Researcher: The target is a carboxypeptidase regulatory-like domain-containing protein from Rhodothermus.

Target sequence: MQWMPRHYLLILPGLLLWAGCLGDLPRDNPLDPKSDRYEPRGRLEGWVTRLYPPYPPLADVPVRLLPATDSLQEGRLAYTGPDGRFVFEALPPGSYYLQVQAQGFRALQDTLRVAITAGQTRTVTLRLNALPRFTAYAAVTVHISRWWPATDLYRLEIEAIVTDPDDVRDVMRVWLHIPALNFADTLQAVQPAGRFFKALLQQELPVNSLHDLLGYPLYLGAYDRTGDTVYTPAFQLVRVIEDVPVALRPRGLATVDTTRPVLRWEPIALPFSFTYRIDLVRREADLDIPVLTLTGLPASQDSIRVPQPLASGVYYWTVSVVDTFGNRSRSKEAGFQVP

Starting minibinder: GKSEEFMEDIFNEYQKKAGINLTLKQLEKLFEFFEEWKKTGKMPSSSMGGFAEALSVFEELEDQLKEKGFTDEEINEFFEELYEDFEKKEKKKK

Co-folded model of the target and the binder:
């Protein structure tokens, strides 16, 4: 049996009075045209392009829009289309930060502040600077045996290829960095353009031996005219080849009996994959004239016939072992004569 | 002259000390090589003391020293001692 006598009637009129007062509740749905908070939405559109004329568009670039007044709100994300265009619809009026992060590019500004006005479209153009990029790089060790000076030469050789996708910017500096040694040194630009090279003798490095470099991470850095800097990932030297091959014959200023002599060396056994390299040089007055370089000779090979007739003169040759990383060890010079 | 006596003394010293069989002419060619290298820091030209002749002397010395059981390190030390003797000869010329 329900218990709602005369108290229920008093409660019922009181509930109706309370219901009547509730008719003045604030309207805070911003999409309701009758809301006290109703504001027409704004719109932001724009383009993302490269920095330099003719301003090619950048497709598939993420563009982020962050409200400036509420750091707890999540931003919006849009991607540029094939024409570089992006759009943000239905924005509450206010201030925003616009951020663009494209791989291999740096914006002219890290953030751009934009104001969105009710019922209006704001248009912007964002131009991105392409960063320099390492397309190839390597470091190798080189061990050179020689008759004189009697001390073997050990050096580190570093090579890099750096490109500028915008073609209108020049790479200003490329350098080697070895953080564990607090060491850095600038590579020199060489031909063709975009190539950089450095050779460092063992005594020019803060080590007792190139072997001490094995296991230290190496980095290359580059910067361009705008001051944008990039680094390679860490890379490492693999080995120093101590074993030295031997050029057996011709040697000792022997006069050969053919214009196409057979160059013979002592085969060597190493615990890693390698090939032989042959360098042949003609001595002419004060000049060393490179005549021939043969590479990729199998580790089982111990001789090769010079593939083209040699002119009369004095020559020397060397044989090197070259591992799969490009580290090498070179024999002493062997001299001979062609009549 | 004094130059010839010094070269003969060096020659005799190496014959006694290590049993090395070099001719006086070979030793002279090696010293001509050292003189040009010291002056320029480069391998001598074929017209100045014989680039290939000096290399053949180095090869001959290496062969003799290896036959006597010298290591590569000891052979390199021997070549450095030869250069030091060349330096002594250069001082006596003055």
């Amino acid at each position: 049996m329900q218990w709602m006598p005369r108290h229920y009637l008093l409660i019922l009129p009181g509930l109706l009075l309370w219901a009547g007062c509730l008719g003045d509740l604030p309207r805070d749905n911003p999409l309701d045209p009758k809301s006290d908070r109703y504001e027409p939405r704004g719109r932001l559109e724009g383009w993302v392009t490269r920095l330099y004329p003719p301003y090619p568009p950048l497709a598939d670039v993420p563009v982020r829009l962050l409200p400036a007044t509420d750091s707890l709100q999540e931003g919006r994300l849009a991607y540029t289309g094939p024409d570089g265009r992006f759009v943000f619809e239905a924005l509450p009026p206010g201030s925003y930060y616009l951020q663009v992060q494209a791989q291999g590019f740096r914006a002219l500004q890290d953030t751009l502040r934009v104001a969105i006005t009710a019922g209006q479209t704001r248009t912007v153009t964002l131009r991105l600077n392409a960063l320099p990029r390492f397309t190839a790089y390597a470091a190798v060790t080189v061990h050179i045996s020689r008759w004189w000076p009697a001390t073997d030469l050990y050096r580190l050789e570093i090579e890099a290829i750096v490109t500028d996708p915008d073609d209108v910017r020049d790479v200003m500096r490329v350098w080697l960095h070895i953080p564990a040694l607090n060491f850095a040194d600038t590579l020199q630009a060489v031909q063709p353009a975009g190539r950089f090279f450095k050779a460092l003798l063992q005594q020019e490095l803060p080590v007792n031996s190139l072997h001490d470099l094995l296991g230290y991470p190496l980095y290359l850095g580059a910067y361009d005219r705008t001051g944008d800097t990039v680094y390679t990932p860490a890379f490492q030297l693999v080995r120093v080849i101590e074993d030295v091959p031997v050029a057996l014959r011709p040697r000792g200023l022997a006069t050969v009996d053919t214009t196409r002599p057979v160059l013979r060396w002592e085969p060597i056994a190493l615990p890693f994959s390698f090939t032989y390299r042959i360098d042949l040089v003609r001595r002419e007055a004060d000049l060393d004239i490179p005549v021939l370089t043969l590479t990729g000779l199998p580790a089982s090979q111990d001789s090769i016939r010079v593939p083209q007739p040699l002119a009369s003169g004095v020559y020397y040759w060397t044989v090197s072992v070259v591992d799969t990383f490009g580290n090498r060890s070179r024999s002493k010079e062997a001299g001979f004569q062609v009549p | 002259g004094k130059s010839e006596e010094f070269m003969e003394d060096i020659f005799n010293e190496y014959q006694k000390k290590a049993g090395i069989n070099l001719t006086l002419k070979q030793l002279e060619k090696l010293f001509e090589f050292f003189e040009e290298w010291k002056k320029t820091g480069k391998m001598p030209s074929s017209s100045m003391g014989g680039f290939a002749e000096a290399l053949s002397v180095f090869e001959e010395l290496e062969d003799q020293l290896k036959e006597k059981g010298f290591t590569d390190e000891e052979i390199n030390e021997f070549f450095e001692e030869l250069y030091e003797d060349f330096e002594k000869k250069e001082k006596k010329k003055k």

How does the binder sit?

Modeller: Structures and binding changes here are all computed, not measured. Residues numbered up to 94 are the binder's, and higher ones the target's. Helices 2, 3 and 4 gather around a target loop bearing W147 and W148. Helix 3 also runs past R251, G252 and L253, while the binder loop before it reaches R283.

Researcher: What does F51Y+E80M do? F51 lies against R283 and Y316, and E80 against W148 and A150.

Modeller: Predicted stability stays about level, so neither swap is kept. Y51 hydrogen-bonds to E333 but leaves R283, perhaps an even trade. M80 keeps the same neighbours.

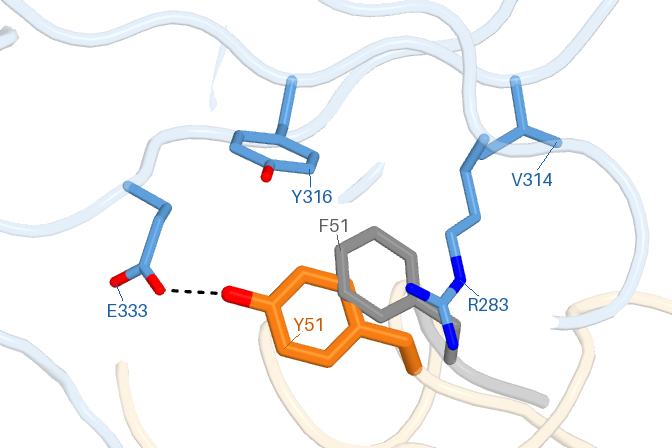
F51Y near R283, Y316 and E333, with the old side chain gray, the new one orange and target residues blue. Dashes in these pictures mark polar contacts in a single prediction; some don't hold up in repeat predictions, and the text doesn't count them.

Researcher: And S47G+G49K+L55I?

Modeller: Loop residues 47 and 49 have no steady target contact, and L55 rests on W147. The trio is predicted to stabilize the complex and becomes the parent. G47's backbone bonds to D288, K49 grazes R283, and I55 stays on W147. M48 replaces P44 in bonding to R283, so a rearranged loop may contribute.

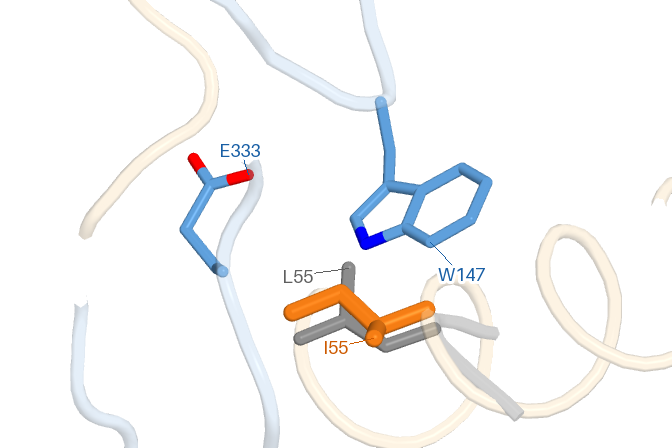
L55I beside W147 and E333.

Researcher: What about S56A+E59V in helix 3?

Modeller: S56 touches G252, while E59 lies along W147 and R251 and bonds to G252's backbone. The prediction hardly moves, and the parent stays. A56 adds L253, and V59 touches G252 without the bond. Nonpolar packing may offset that loss.

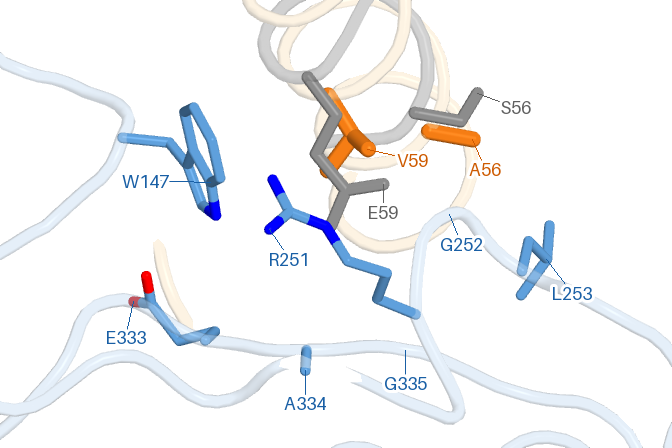
S56A and E59V near W147, R251, G252 and L253.

Researcher: Take A52V+E80R.

Modeller: A52 only brushes L253, R283 and V314, and E80 sits against W148 and A150. This candidate is predicted to stabilize the complex, making it the new parent. V52 packs against all three of its neighbours, and R80 bonds to A150's backbone. Valine probably fills space alanine leaves empty, though either swap could drive the gain.

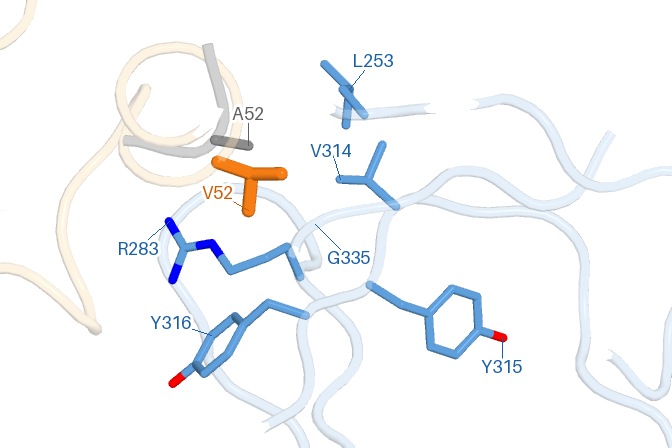
A52V among L253, R283, V314 and Y316.

Researcher: F33 touches W148, and R80 has that backbone bond. How does F33Y+R80S fare?

Modeller: It is predicted to destabilize the complex. Y33 still meets W148, but S80 loses the bond, although N76 picks one up. Serine may be too short, or tyrosine's hydroxyl poorly accommodated.

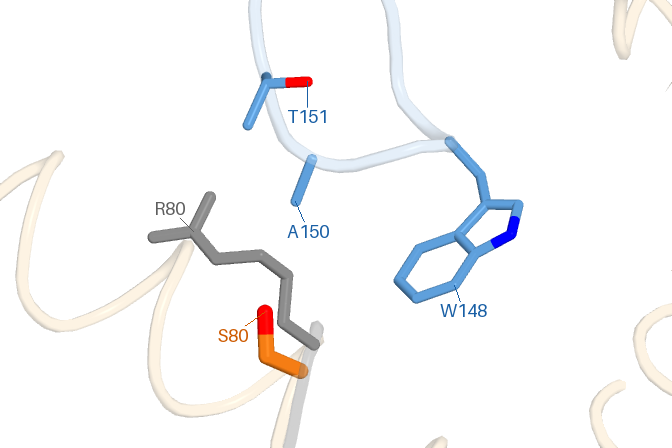
R80S near W148, A150 and T151.

Researcher: And F33V+F34V+F51S?

Modeller: F33 and F34 both contact W148, and F51 now lies on Y316 and E333. The model predicts severe destabilization and finds no reliable placement for the binder. Removing three rings may strip both the interface and the binder's own core.

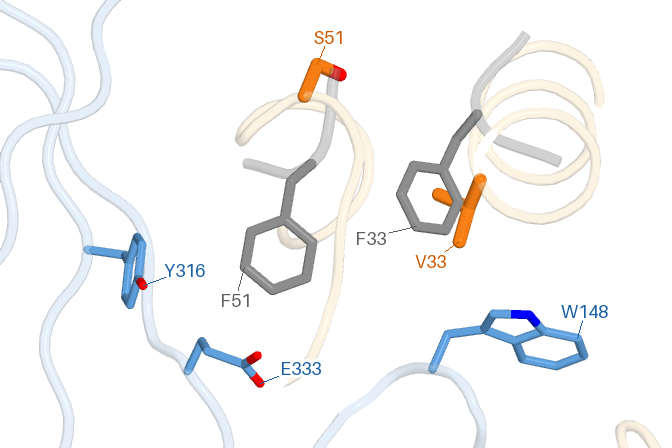
F33V and F51S with W148, Y316 and E333.

Researcher: What if those W148 neighbours change through F33L+F34H?

Modeller: That is predicted to destabilize the complex greatly. Both still touch W148, and H34 even hydrogen-bonds to it, but W37 and S45 lose their hold on it. A polar bond apparently cannot replace the fit of two phenylalanines.

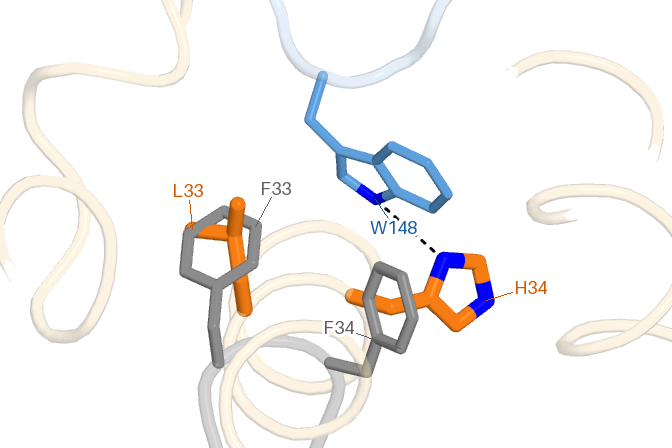
F33L and F34H around W148.

Researcher: How about F51L+V52Y+E59D?

Modeller: F51 covers Y316 and E333, V52 meets L253, R283 and V314, and E59 spans W147, R251 and G252. Strong destabilization is predicted. L51 loses steady contact, Y52 leaves L253 and bonds to D288, and D59 retains its partners. Tyrosine's bulk may disturb the nearby binder loop, where S45 and S46 lose their bonds.

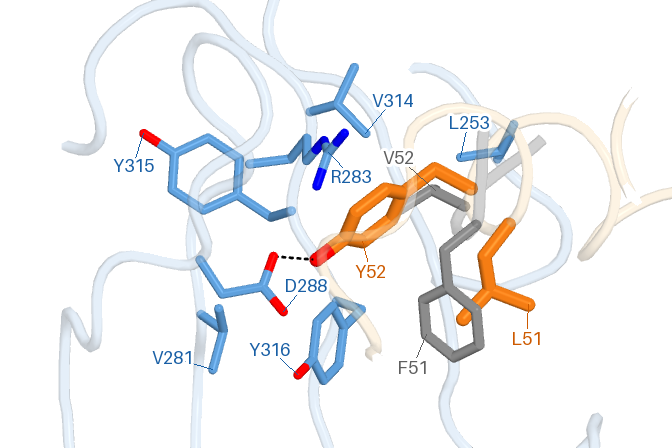
F51L and V52Y near L253, R283, D288 and Y316.

Researcher: E62 touches W147 and forms a salt bridge with K332, and Y83 touches W148. What comes of E62Q+Y83H?

Modeller: Together they are predicted to destabilize the complex. Neutral Q62 keeps W147 but loses the bridge. H83 meets W148 and P149, while helix 4 lets go of A150. Either loss could matter.

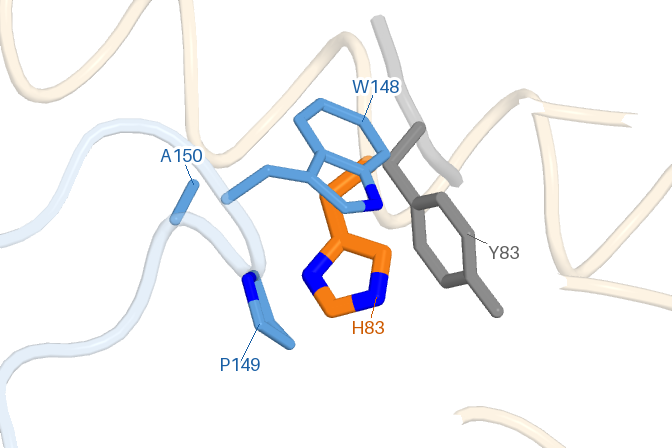
Y83H near W148, P149 and A150, with the old binder overlaid on the new pose.

Researcher: And S46D+I55V?

Modeller: S46's backbone bonds to R283, and I55 touches W147 and E333. Predicted stability is essentially unchanged, so the parent stands. D46 loses the bond and only skims D286, a like charge. The smaller V55 keeps W147 but not E333.

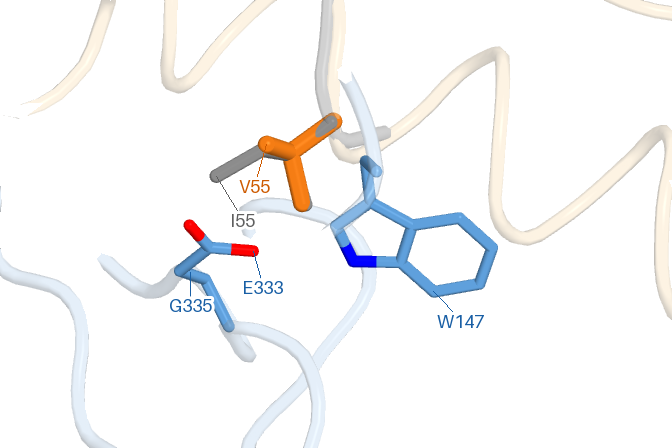
I55V near W147, E333 and G335.

Researcher: What about K38V+I55V? That is the same swap on W147, with a helix 2 partner.

Modeller: K38 makes no steady target contact. This pairing is predicted to stabilize the complex and takes over as parent. V38 also stays off the target, V55 holds W147, and V52 and E53 gain G335 and L253, respectively. Helix 3 may settle closer, but the contacts reveal no role for V38, and neither swap appears alone.

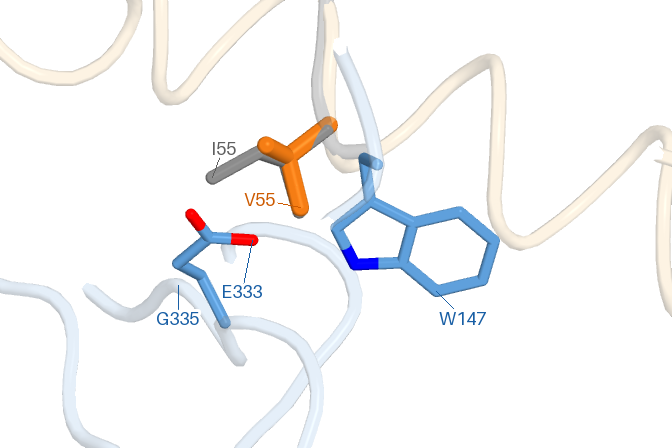
I55V with W147, E333 and G335.

Researcher: F33 meets W148, and F58 meets both tryptophans. What does F33L+F58I give?

Modeller: A large predicted destabilization, with no trustworthy pose. These aliphatic side chains lack the broad, flat faces that probably suit the tryptophan rings.

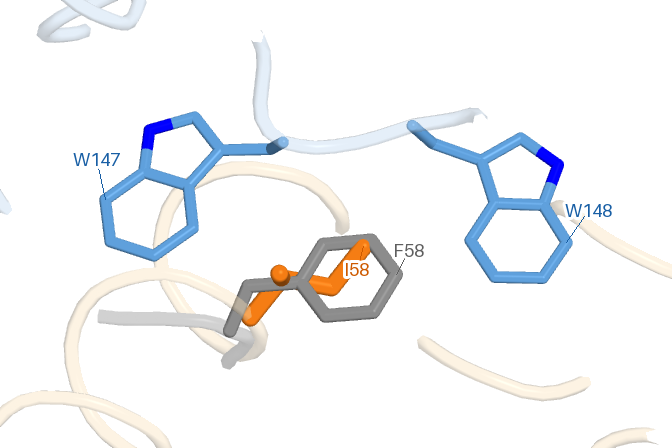
F58I by W147 and W148, with the variant overlaid on the parent's pose.

Researcher: And M43E+Y83V?

Modeller: M43 now has no steady target contact, while Y83 lies on W148. The pair is predicted to destabilize the complex sharply. E43 stays off the target and V83 still touches W148, but S45 loses its packing and backbone bond there. Valine may cover too little, or the new charge may unsettle the binder loop.

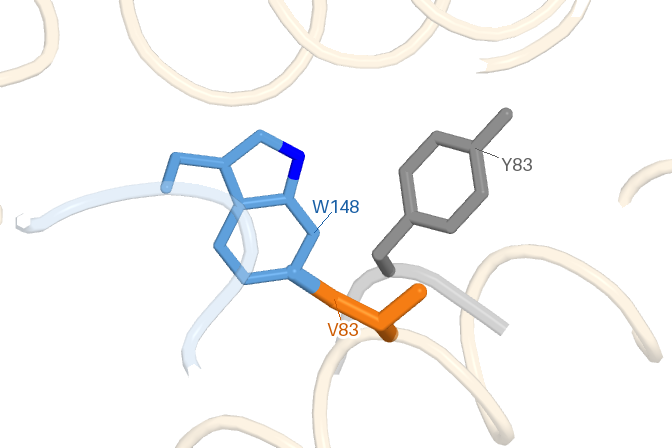
Y83V next to W148.

Researcher: How does E53R+E59D do?

Modeller: E53 rests on L253, and E59 still spans W147, R251 and G252. The complex is predicted to be heavily destabilized, and its pose is uncertain. Reversing a charge near R251 might be unfavourable, as might shortening residue 59, but no contacts are available to tell.

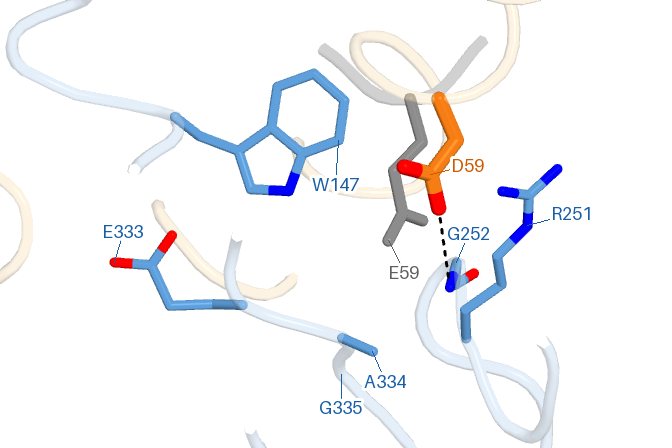
E59D near W147, R251 and G252.

Researcher: What about E59G+D63A? E59 has those same partners, and D63 forms a salt bridge with R251.

Modeller: Destabilization is predicted. G59 scarcely reaches W147, and A63 loses the bridge. Since valine at 59 is tolerated alongside S56A, lost packing, glycine's helix-loosening tendency or the missing bridge seem likelier causes than residue 59's charge.

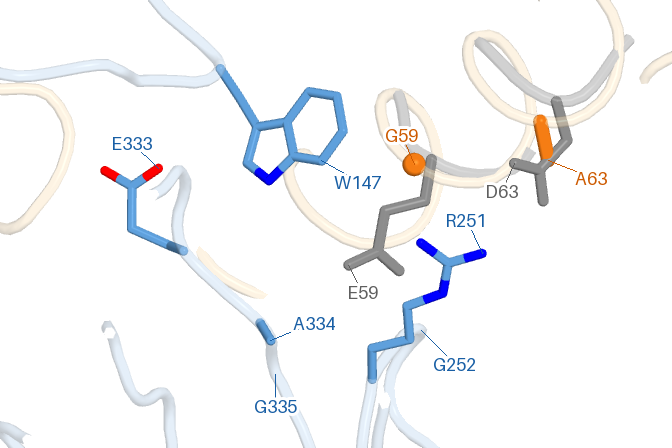
E59G and D63A near W147, R251 and G252.

Researcher: And F33A+V55D, where F33 touches W148 and V55 touches W147?

Modeller: The swaps are predicted to destabilize the complex drastically, leaving no dependable pose. Alanine removes a ring, and aspartate probably buries a charge close to the acidic E333.

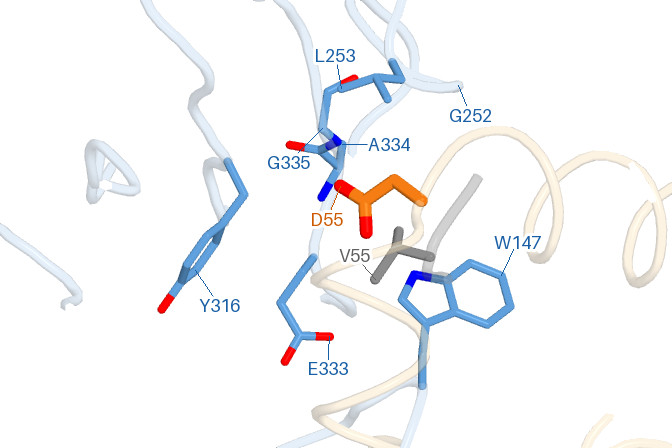
V55D near W147 and E333, with the variant overlaid on the parent's pose.

Researcher: What happens with F34E+E53R? F34 lies on W148, and E53 on L253.

Modeller: Here too, major destabilization is predicted, without a credible pose. Glutamate likely suits the nonpolar surroundings of W148 poorly, though E53R appears in both this and another strongly destabilized prediction.

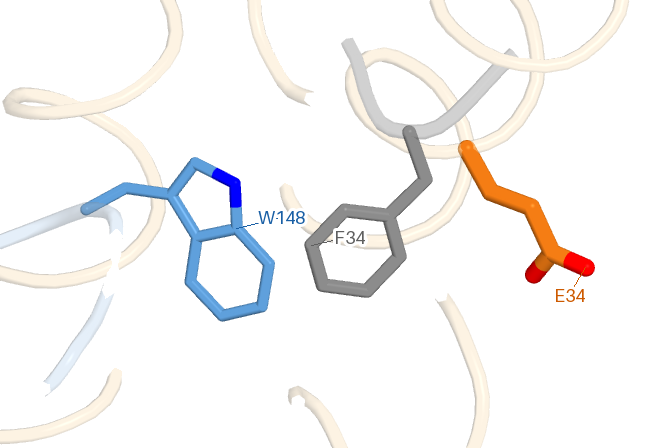
F34E beside W148, with the variant overlaid on the parent's pose.

Researcher: Which design comes out best overall?

Modeller: The one carrying K38V+S47G+G49K+A52V+L55V+E80R. It has a confidently modelled interface and is predicted to stabilize the complex greatly relative to the start.

Final sequence: GKSEEFMEDIFNEYQKKAGINLTLKQLEKLFEFFEEWVKTGKMPSSGMKGFVEAVSVFEELEDQLKEKGFTDEEINEFFRELYEDFEKKEKKKK

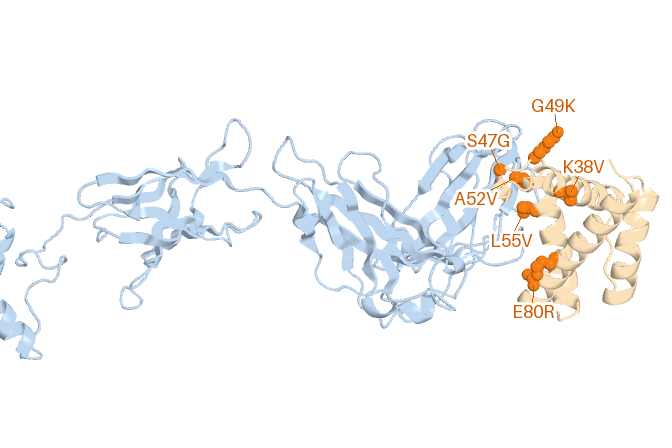
The final complex, with the target pale blue, the binder pale orange and side chains that differ from the start as orange spheres.

Researcher: So what does this target want from a binder?

Modeller: The predictions favor aromatic cover for its two tryptophans: F33, F34, W37 and Y83 around W148, F58 against both, and F79 on W147. They also favor a ring at 51 near E333, valine at 52 against L253 and V314, and a compact hydrophobic side chain at 55 on W147.

Around that centre, the favored design pairs E62 with K332 and D63 with R251, and bonds R80 to A150's backbone. Position 59 seems to need packing along W147 and R251, which glutamate or valine supplies.

The predictions argue against shrinking the aromatics, putting charge at 34 or 55, enlarging 52 to tyrosine, or using R53, D59 or G59. Every candidate combines swaps, so these individual preferences remain inferences.